How does an antibody grip a small patch of protein on which positive and negative charges sit side by side? Region 4 of sigma-70 from Actinomycetes posed that problem, with helices bearing arginine, lysine and glutamate around a short polar loop. Such groups are comfortable in water, and covering them is costly unless the binder offers suitable partners.

Target sequence: MLSGMTALEDLQKLAERVREASQALETLRQQRDALIRDVRRSTDHTVPEIAEAAGVSQATVKTVVRGVR

Starting antibody Fv: VH: QITLKESGPTLVKPTQTLTLTCTFSGFSLGAGDPPISWIRQPPGKALEWLASITGADEKRYNPSLKSRLTVTKDTSKNQVVLTMTNMDPVDTATYYCARVVEGALDYWGQGTLVTVSS VL: DIQMTQSPSSLSTSVGDRVTITCRASQDISDDLAWYQQKPGKAPKLLIYDATILQSGVASRFSGSGSGTDFTFTISSLQPEDVATYFCQQIYNENPTFGQGTKLEIK

The two are predicted to dock like this:
């Protein structure tokens, strides 16, 4: 038997979904960054090409390749 | 110890095809490894990038020379081969192979002078 | 094509002097620039990449600065072994072009 949800319970449920989405996004960012490093090391693709493909700025590509954020 | 060495003919006649081999050691040219590039330098003049090849067999060429250049590799022998067709006296230069890391050329071979003359 | 123009074409100065060489790109190349040293009869040696980053094993008297179109290479105190030709190279696009070089000599 389901009971009605309070406004606070609705807020808590949405907050959990936001946290889960944030974790999934961070995992994908880490995978993207690893691929940026791999492409930069193993190909002759330029920083502008990698940035365009990855959907990030050229500065972000440089930071990711050097391990500095 | 990372080394690269160019080998091939030092004298080529006009219209002939030049074939140069880069033999390298101390690193590999696999799918995850740095690419190799070819560069030339006419006597007393600027360096000119010619071509590059990756372990995944991705190739790039200088657009002004693209129709004359072919780069291939034999990873089992640690070799990269450059072929340049229709040689002319203006192609007289020292030819280098070099390793590419983050767009820059961190290790170079000693170079080989190729003279194109009748 | 991105043209790289170096200045000066040659330079003669004394041991201990500060040396400055400039490189200008025909378009914005961000900081995607390398500097090389080439001694007579030898292959080039990478000194600096990404405009400012010193390659491992390169002496600290060498430095680079700039971004966009104007770049500067500096030797803080010239040593006898620094007699060479110096080249810039843009590594910004798919046809990485070189400057014409600056020949450095000691008076």
């Amino acid at each position: 038997m389901l009971s009605g949800m309070t406004a606070l319970e609705d807020l808590q449920k949405l907050a959990e979904r936001v946290r889960e989405a944030s974790q999934a996004l961070e995992t994908l960012r880490q995978q993207r960054d690893a691929l940026i490093r791999d492409v930069r090391r193993s190909t002759d693709h330029t920083v502008p090409e990698i940035a365009e493909a990855a959907g990030v700025s050229q500065a972000t590509v440089k930071t990711v390749v050097r391990g500095v954020r | 110890q990372i080394t690269l060495k160019e080998s091939g003919p030092t004298l080529v006649k006009p219209t002939q095809t030049l074939t140069l081999t880069c033999t390298f050691s101390g690193f590999s040219l696999g799918a995850g490894d740095p690419p190799i590039s070819w560069i030339r330098q006419p006597p007393g003049k600027a360096l000119e990038w010619l071509a590059s090849i990756t372990g995944a067999d991705e190739k790039r060429y200088n657009p002004s020379l693209k129709s004359r250049l072919t780069v291939t590799k034999d990873t089992s022998k640690n070799q990269v081969v450059l072929t340049m067709t229709n040689m002319d006296p203006v192609d007289t230069a020292t030819y280098y192979c070099a390793r590419v890391v983050e767009g820059a050329l961190d290790y170079w071979g000693q170079g080989t002078l190729v003279t194109v003359s009748s | 094509d991105i043209q790289m123009t170096q200045s000066p074409s040659s330079l003669s100065t004394s041991v201990g002097d500060r040396v400055t060489i400039t490189c200008r790109a025909s378009q914005d190349i961000s900081d995607d620039l390398a500097w090389y040293q080439q001694k007579p009869g030898k292959a080039p040696k990478l000194l600096i990449y990404d405009a400012t980053i010193l390659q491992s094993g390169v002496a600290s008297r060498f430095s680079g600065s700039g971004s966009g179109t104007d770049f500067t290479f500096t030797i803080s105190s010239l040593q006898p072994e620094d007699v060479a030709t110096y080249f810039c190279q843009q590594i910004y696009n798919e046809n990485p072009t070189f400057g014409q070089g600056t020949k450095l000599e000691i008076k």

Every structure and every shift in binding described here was computed, and none was measured. H: and L: mark the antibody's heavy and light chains, and residues without a prefix belong to the target. Numbering is sequential along each chain.

Step 1 made H:E58S + H:G103W in the starting design. H:E58, in CDR-H2, had only grazed T43 and H45, as H:G103, in CDR-H3, had grazed R40. The pair was predicted to diminish binding. No reliable pose emerged to show which change was responsible.

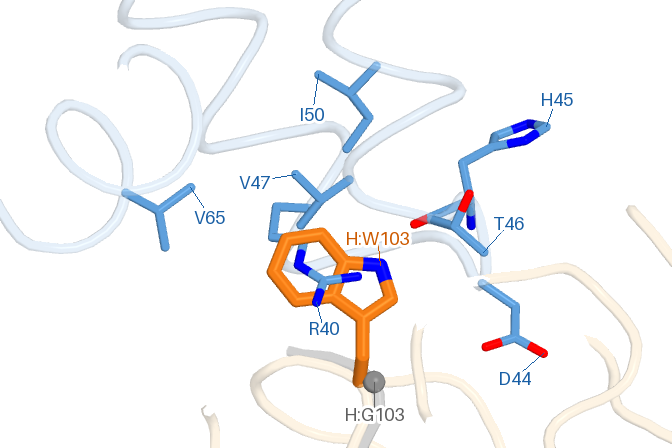
H:G103W is overlaid on the earlier pose near R40, D44 and T46, with the old side chain gray, the new one orange and the target blue. Here and below, any dashes link polar atoms that lie close in one sampled model; the discussion ignores those that don't recur across predictions.

Step 2 tried H:P35T + H:G103Q. The CDR-H1 proline had rested against S42 and T43, while the glycine had hardly reached R40. This variant was expected to be a weaker binder and could not be placed with confidence. Proline restrains the backbone, so losing it may have loosened the loop, though the glutamine could also have mattered.

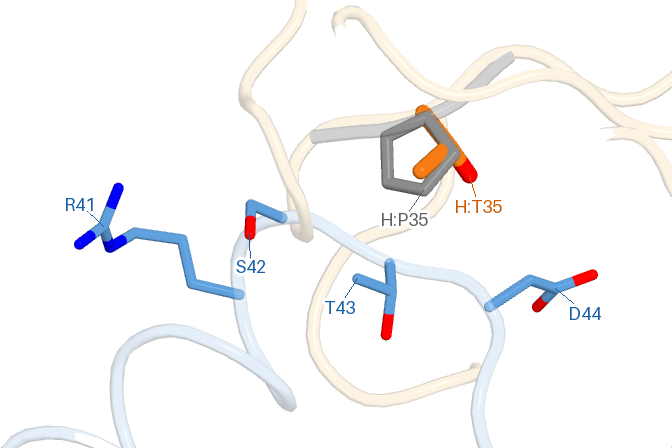
H:P35T is overlaid on the earlier pose beside S42 and T43.

In step 3, H:S52K replaced a CDR-H2 serine that hydrogen-bonded to D44. The change was predicted to impair binding severely. Lysine near aspartate looks attractive on paper, but a long side chain may not fit where a short hydroxyl already reaches its partner. Without a dependable structure, that remained an inference.

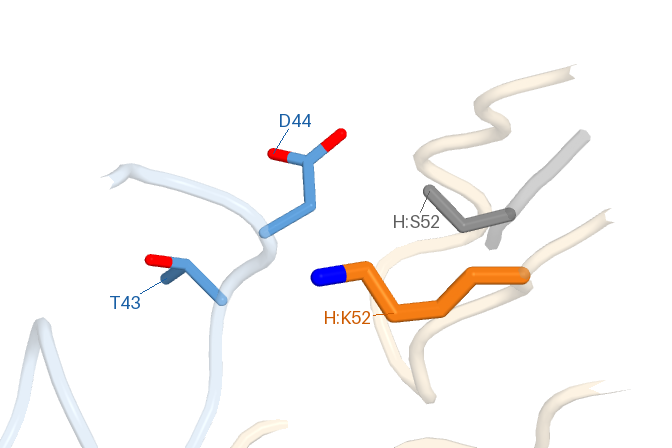
H:S52K is shown with T43 and D44.

Step 4 combined H:A31V + H:E58R + H:G103I + L:N93V. The old residues had made only glancing contacts: H:A31 with S42, H:E58 with T43 and H45, H:G103 with R40, and L:N93 with T46. Together the changes were predicted to diminish binding. The pose was uncertain, and the charge reversal could not be separated from the added branched side chains.

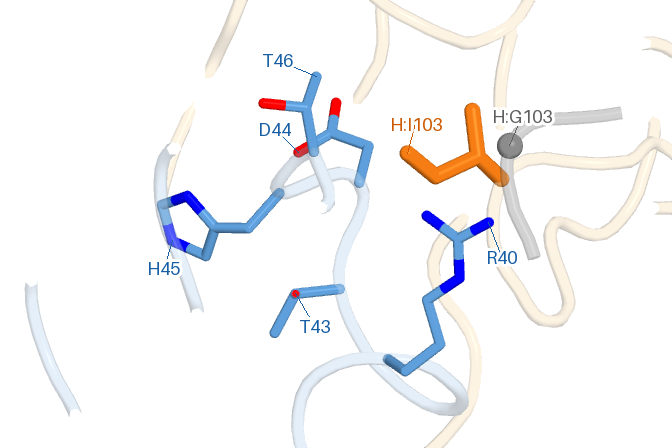
H:G103I is shown near R40, D44 and T46.

Step 5 paired H:P35A + L:Y49R, replacing the proline against S42 and T43 and a framework tyrosine with no lasting target contact. A much weaker binder was expected, and its placement was unresolved. Loss of the proline was again a suspect, as was adding positive charge beside L:D50, which paired with K62 and R66.

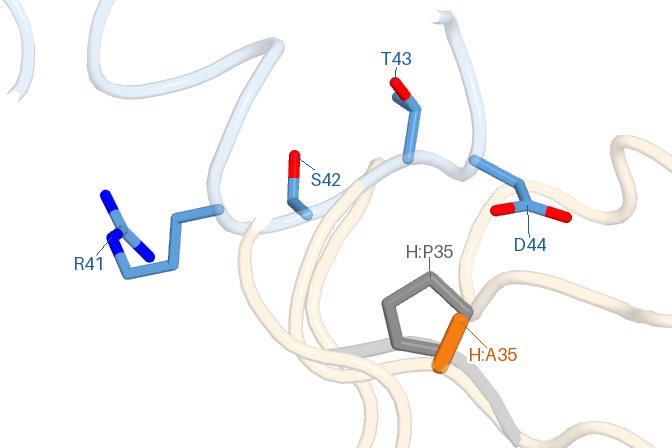
H:P35A is overlaid on the earlier pose next to S42 and T43.

Step 6 made H:E102N + L:I53S. The CDR-H3 glutamate had lain against R40 and V65 and made a backbone hydrogen bond to R40, while the CDR-L2 isoleucine had leaned on R66. The combination was predicted to impair binding. No trustworthy pose resulted, but removing an acid from this basic neighborhood was a plausible cause.

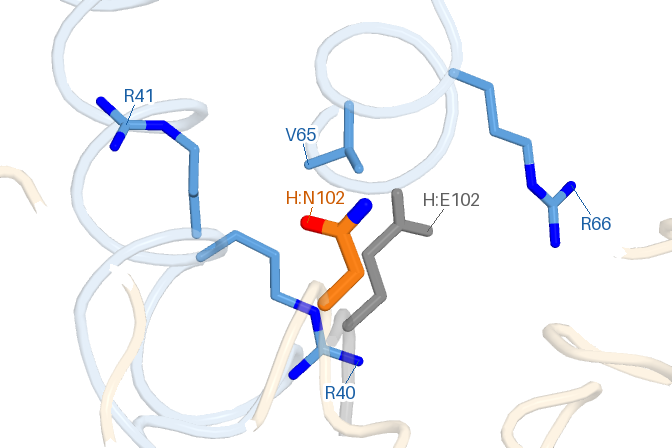
H:E102N is shown with R40, R41, V65 and R66.

Step 7 changed only the glycine that brushed R40, with H:G103L. This was predicted to boost binding, and the variant replaced the starting design as the current lead. Leucine packed against R40, D44 and T46. H:E102 traded its backbone bond to R40 and its V65 contact for a salt bridge with R40, L:D50 shifted a salt bridge from K62 to R40, and L:S30 gained a hydrogen bond to K62.

Leucine probably filled spare room, since even charged residues offer carbon surfaces for packing. Tryptophan, glutamine and isoleucine may have fitted that space less well, or been let down by the changes accompanying them.

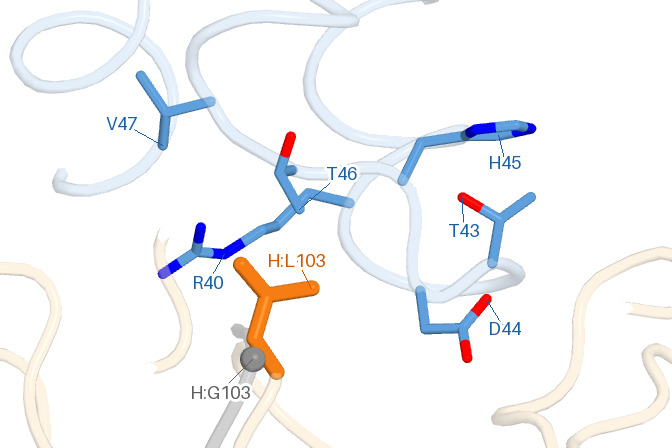
H:G103L is shown among R40, D44 and T46.

Step 8 altered CDR-L3 with L:N93S + L:E94P. The asparagine had skimmed T46, and the glutamate had pressed against E49, another negative charge. The pair was predicted to improve binding and was carried forward. Serine still only skimmed T46, proline lightly touched T46 and E49, and neighboring L:Y92 gained a hydrogen bond to Q58. Relief of charge repulsion was a likely explanation, although neither change was tested alone.

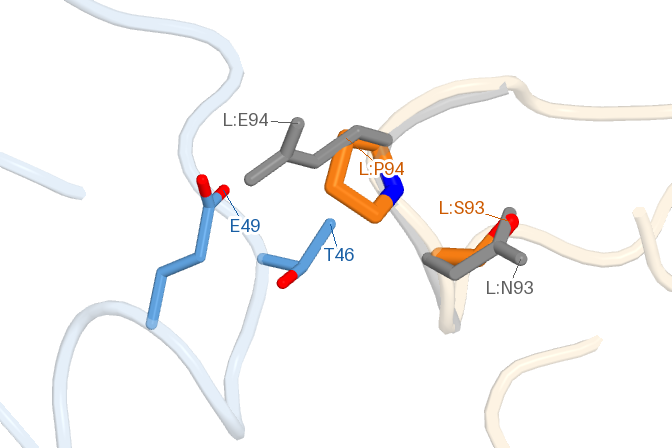
L:N93S + L:E94P are shown with T46 and E49.

Step 9 introduced H:P35D + H:E102D, at the proline against S42 and T43 and the glutamate now paired with R40. These were predicted to diminish binding sharply, and no convincing pose was found. Aspartate may have buried a charge at the proline's site, or fallen short of R40 at the glutamate's.

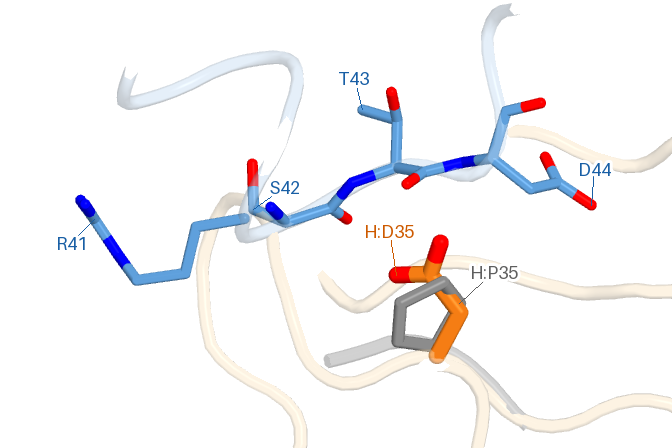
H:P35D is overlaid on the earlier pose near S42 and T43.

In step 10, L:S30D replaced the CDR-L1 serine that hydrogen-bonded to K62. Predicted binding was essentially unchanged, so serine stayed. The aspartate formed a salt bridge with K62, but that lysine already had acidic company in CDR-L1, and another charge perhaps only repaid the cost of shedding water.

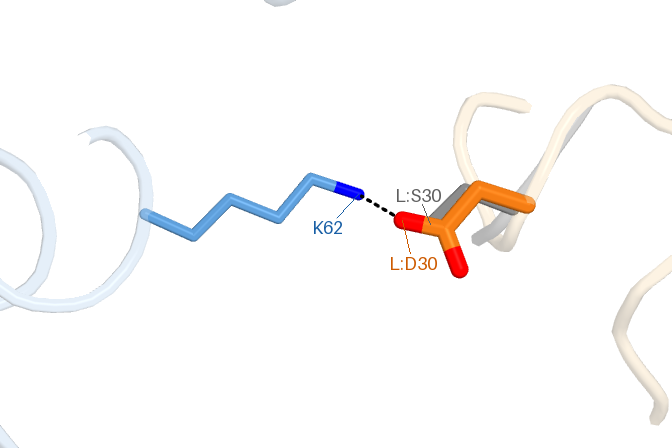
L:S30D is shown beside K62.

Step 11 made H:R60E + L:D32Y. The CDR-H2 arginine had formed salt bridges with D44 and E49 and a hydrogen bond to H45, while the CDR-L1 aspartate had paired with K62. The variant was expected to be a far weaker binder. Its geometry was uncertain, but it probably set an acid against acids while also depriving K62 of a partner.

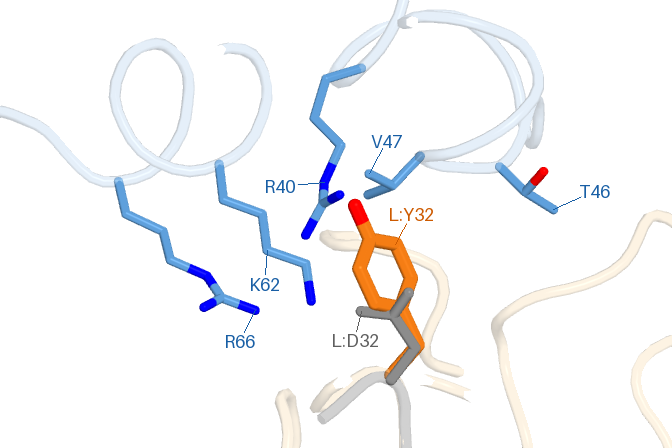
L:D32Y is overlaid on the earlier pose near V47 and K62.

Step 12 tested L:I53S alone, at an isoleucine that no longer touched the target consistently. Binding was predicted to stay about level, and the change was not kept. Serine made no steady contact either, though H:R60, H:E102 and L:P94 picked up packing. This hinted that H:E102N had been the liability in step 6, although the isoleucine had still touched R66 then.

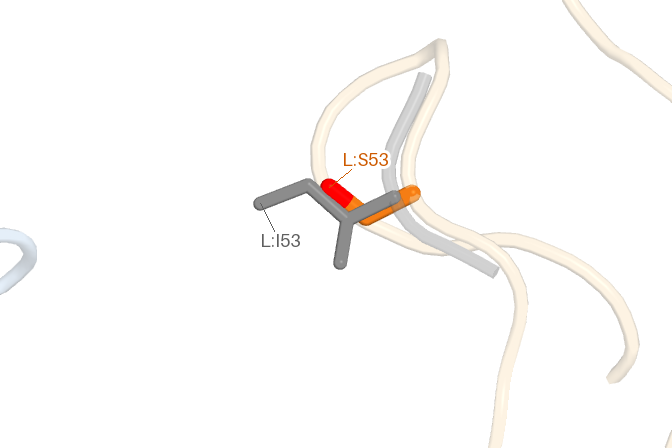
L:I53S is shown with no target residue close enough to draw.

Step 13, L:I29V, trimmed a CDR-L1 residue that had no stable contact with the target. It made little difference to predicted binding, and the current lead stood. Valine also stayed off the target. Elsewhere, H:R60 packed against D44 but lost its bond to H45, and L:Y92 settled against Q58, shifts that may have offset each other.

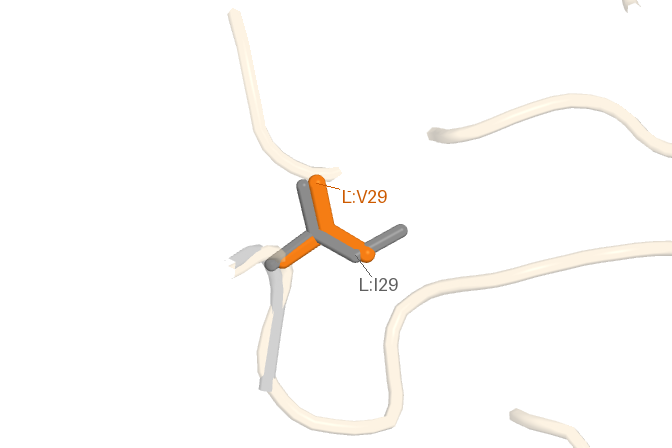
L:I29V is shown without any nearby target residue.

Step 14 returned to the serine bonded to D44, with H:S52Y. The change was predicted to impair binding greatly and left no credible pose. Tyrosine keeps a hydroxyl but carries it much farther from the backbone. Taken with the lysine result, this suggested a position with room only for a small side chain.

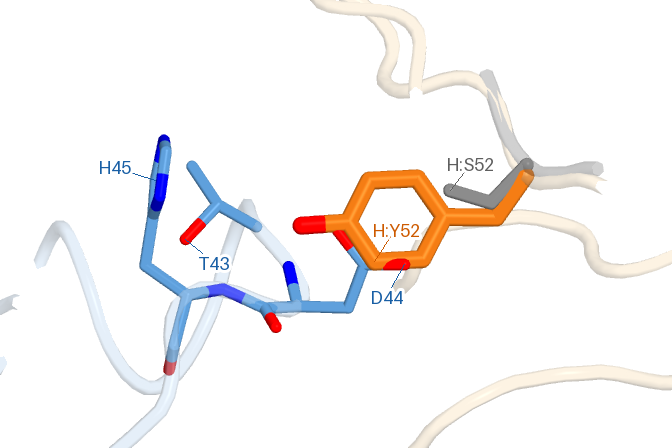
H:S52Y is overlaid on the earlier pose by T43, D44 and H45.

Step 15 combined H:R60Q + H:E102D + L:D50Y + L:Y92I. Salt bridges had linked H:R60 to D44 and E49, H:E102 to R40, and L:D50 to R40 and R66. L:Y92 had covered P48 and hydrogen-bonded to Q58 and, through its backbone, to T46. A far weaker binder was expected. The complex could not be modelled reliably, and disturbing so many polar pairings probably cost too much, though no single change could be blamed.

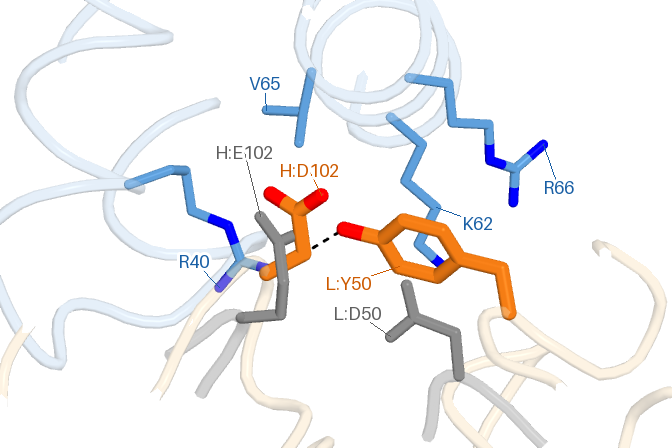
L:D50Y + H:E102D are shown with R40, K62, V65 and R66.

Step 16 made H:G32H + L:D32L. The CDR-H1 glycine had bonded to R41 through its backbone, and the aspartate had paired with K62. The changes were predicted to diminish binding steeply. Histidine kept the backbone bond and added packing and a hydrogen bond with D38, leucine lay against V47, and H:D33 and H:P34 engaged R41. However, the salt bridges from L:D32 to K62 and H:E102 to R40 vanished, as did packing by H:E58 and H:L103. The new contacts apparently could not cover those losses.

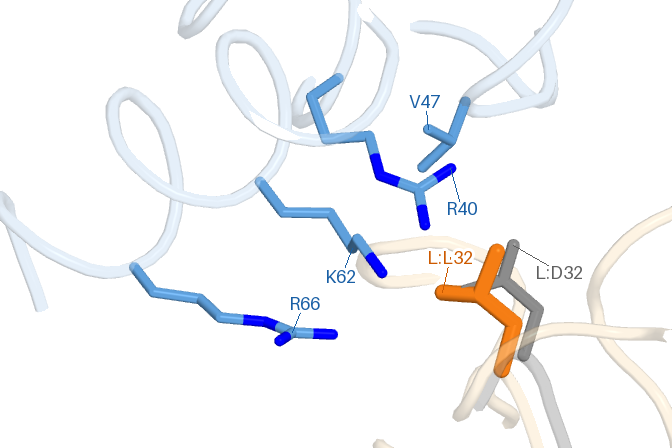
L:D32L is shown with R40, V47, K62 and R66.

Step 17 applied H:V101L + H:L103G + H:A104N + L:I53S. Of the old residues, only H:L103 had steady contacts, against R40 and D44. The set was predicted to boost binding and became the current lead. H:L101 just reached R41, the restored glycine brushed R40, and H:N104 and L:S53 made no lasting contact. H:P34 packed against R41, while H:E102 regained its packing and backbone bond with R40. The salt bridges from H:E102 and L:D50 to R40 were lost.

These contacts did not readily explain the gain. CDR-H3 may have settled differently as a whole, making the value of H:L103 dependent on its neighbors.

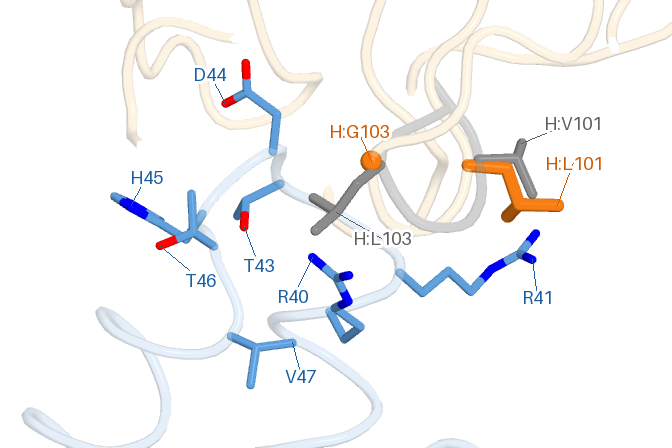
H:V101L + H:L103G are shown near R40, R41 and D44.

The step 17 design was the best overall and was expected to be a far stronger binder than the start, with a confidently modelled interface. It carried H:V101L + H:A104N + L:I53S + L:N93S + L:E94P.

Final sequence: VH: QITLKESGPTLVKPTQTLTLTCTFSGFSLGAGDPPISWIRQPPGKALEWLASITGADEKRYNPSLKSRLTVTKDTSKNQVVLTMTNMDPVDTATYYCARVLEGNLDYWGQGTLVTVSS VL: DIQMTQSPSSLSTSVGDRVTITCRASQDISDDLAWYQQKPGKAPKLLIYDATSLQSGVASRFSGSGSGTDFTFTISSLQPEDVATYFCQQIYSPNPTFGQGTKLEIK

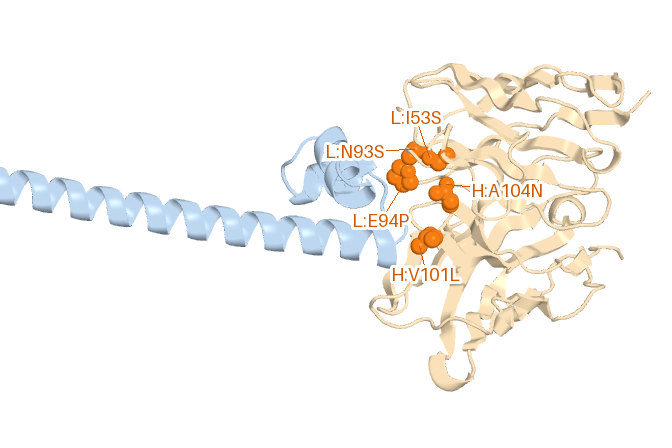
The whole final complex shows the target in pale blue, the binder in pale orange and side chains that differ from the start as orange spheres.

The predictions favored a binder that matched this target's charges patch by patch. Arginine at H:60 faced D44 and E49, while aspartates at L:31, L:32 and L:50 met the K62 and R66 patch. The target loop suited a small hydrogen-bonding serine at H:52, with compact packing from H:P35 and H:T54. Tyrosine at L:92 spanned T46, P48 and Q58, and backbone bonds from H:G32 and H:E102 held R41 and R40. Either leucine or glycine served at H:103, depending on the surrounding loop.

The predictions argued most directly against bulk at H:52. Combined changes also cautioned against replacing H:P35, H:R60, H:E102 or L:D32, and against leaving an acid at L:94 opposite E49.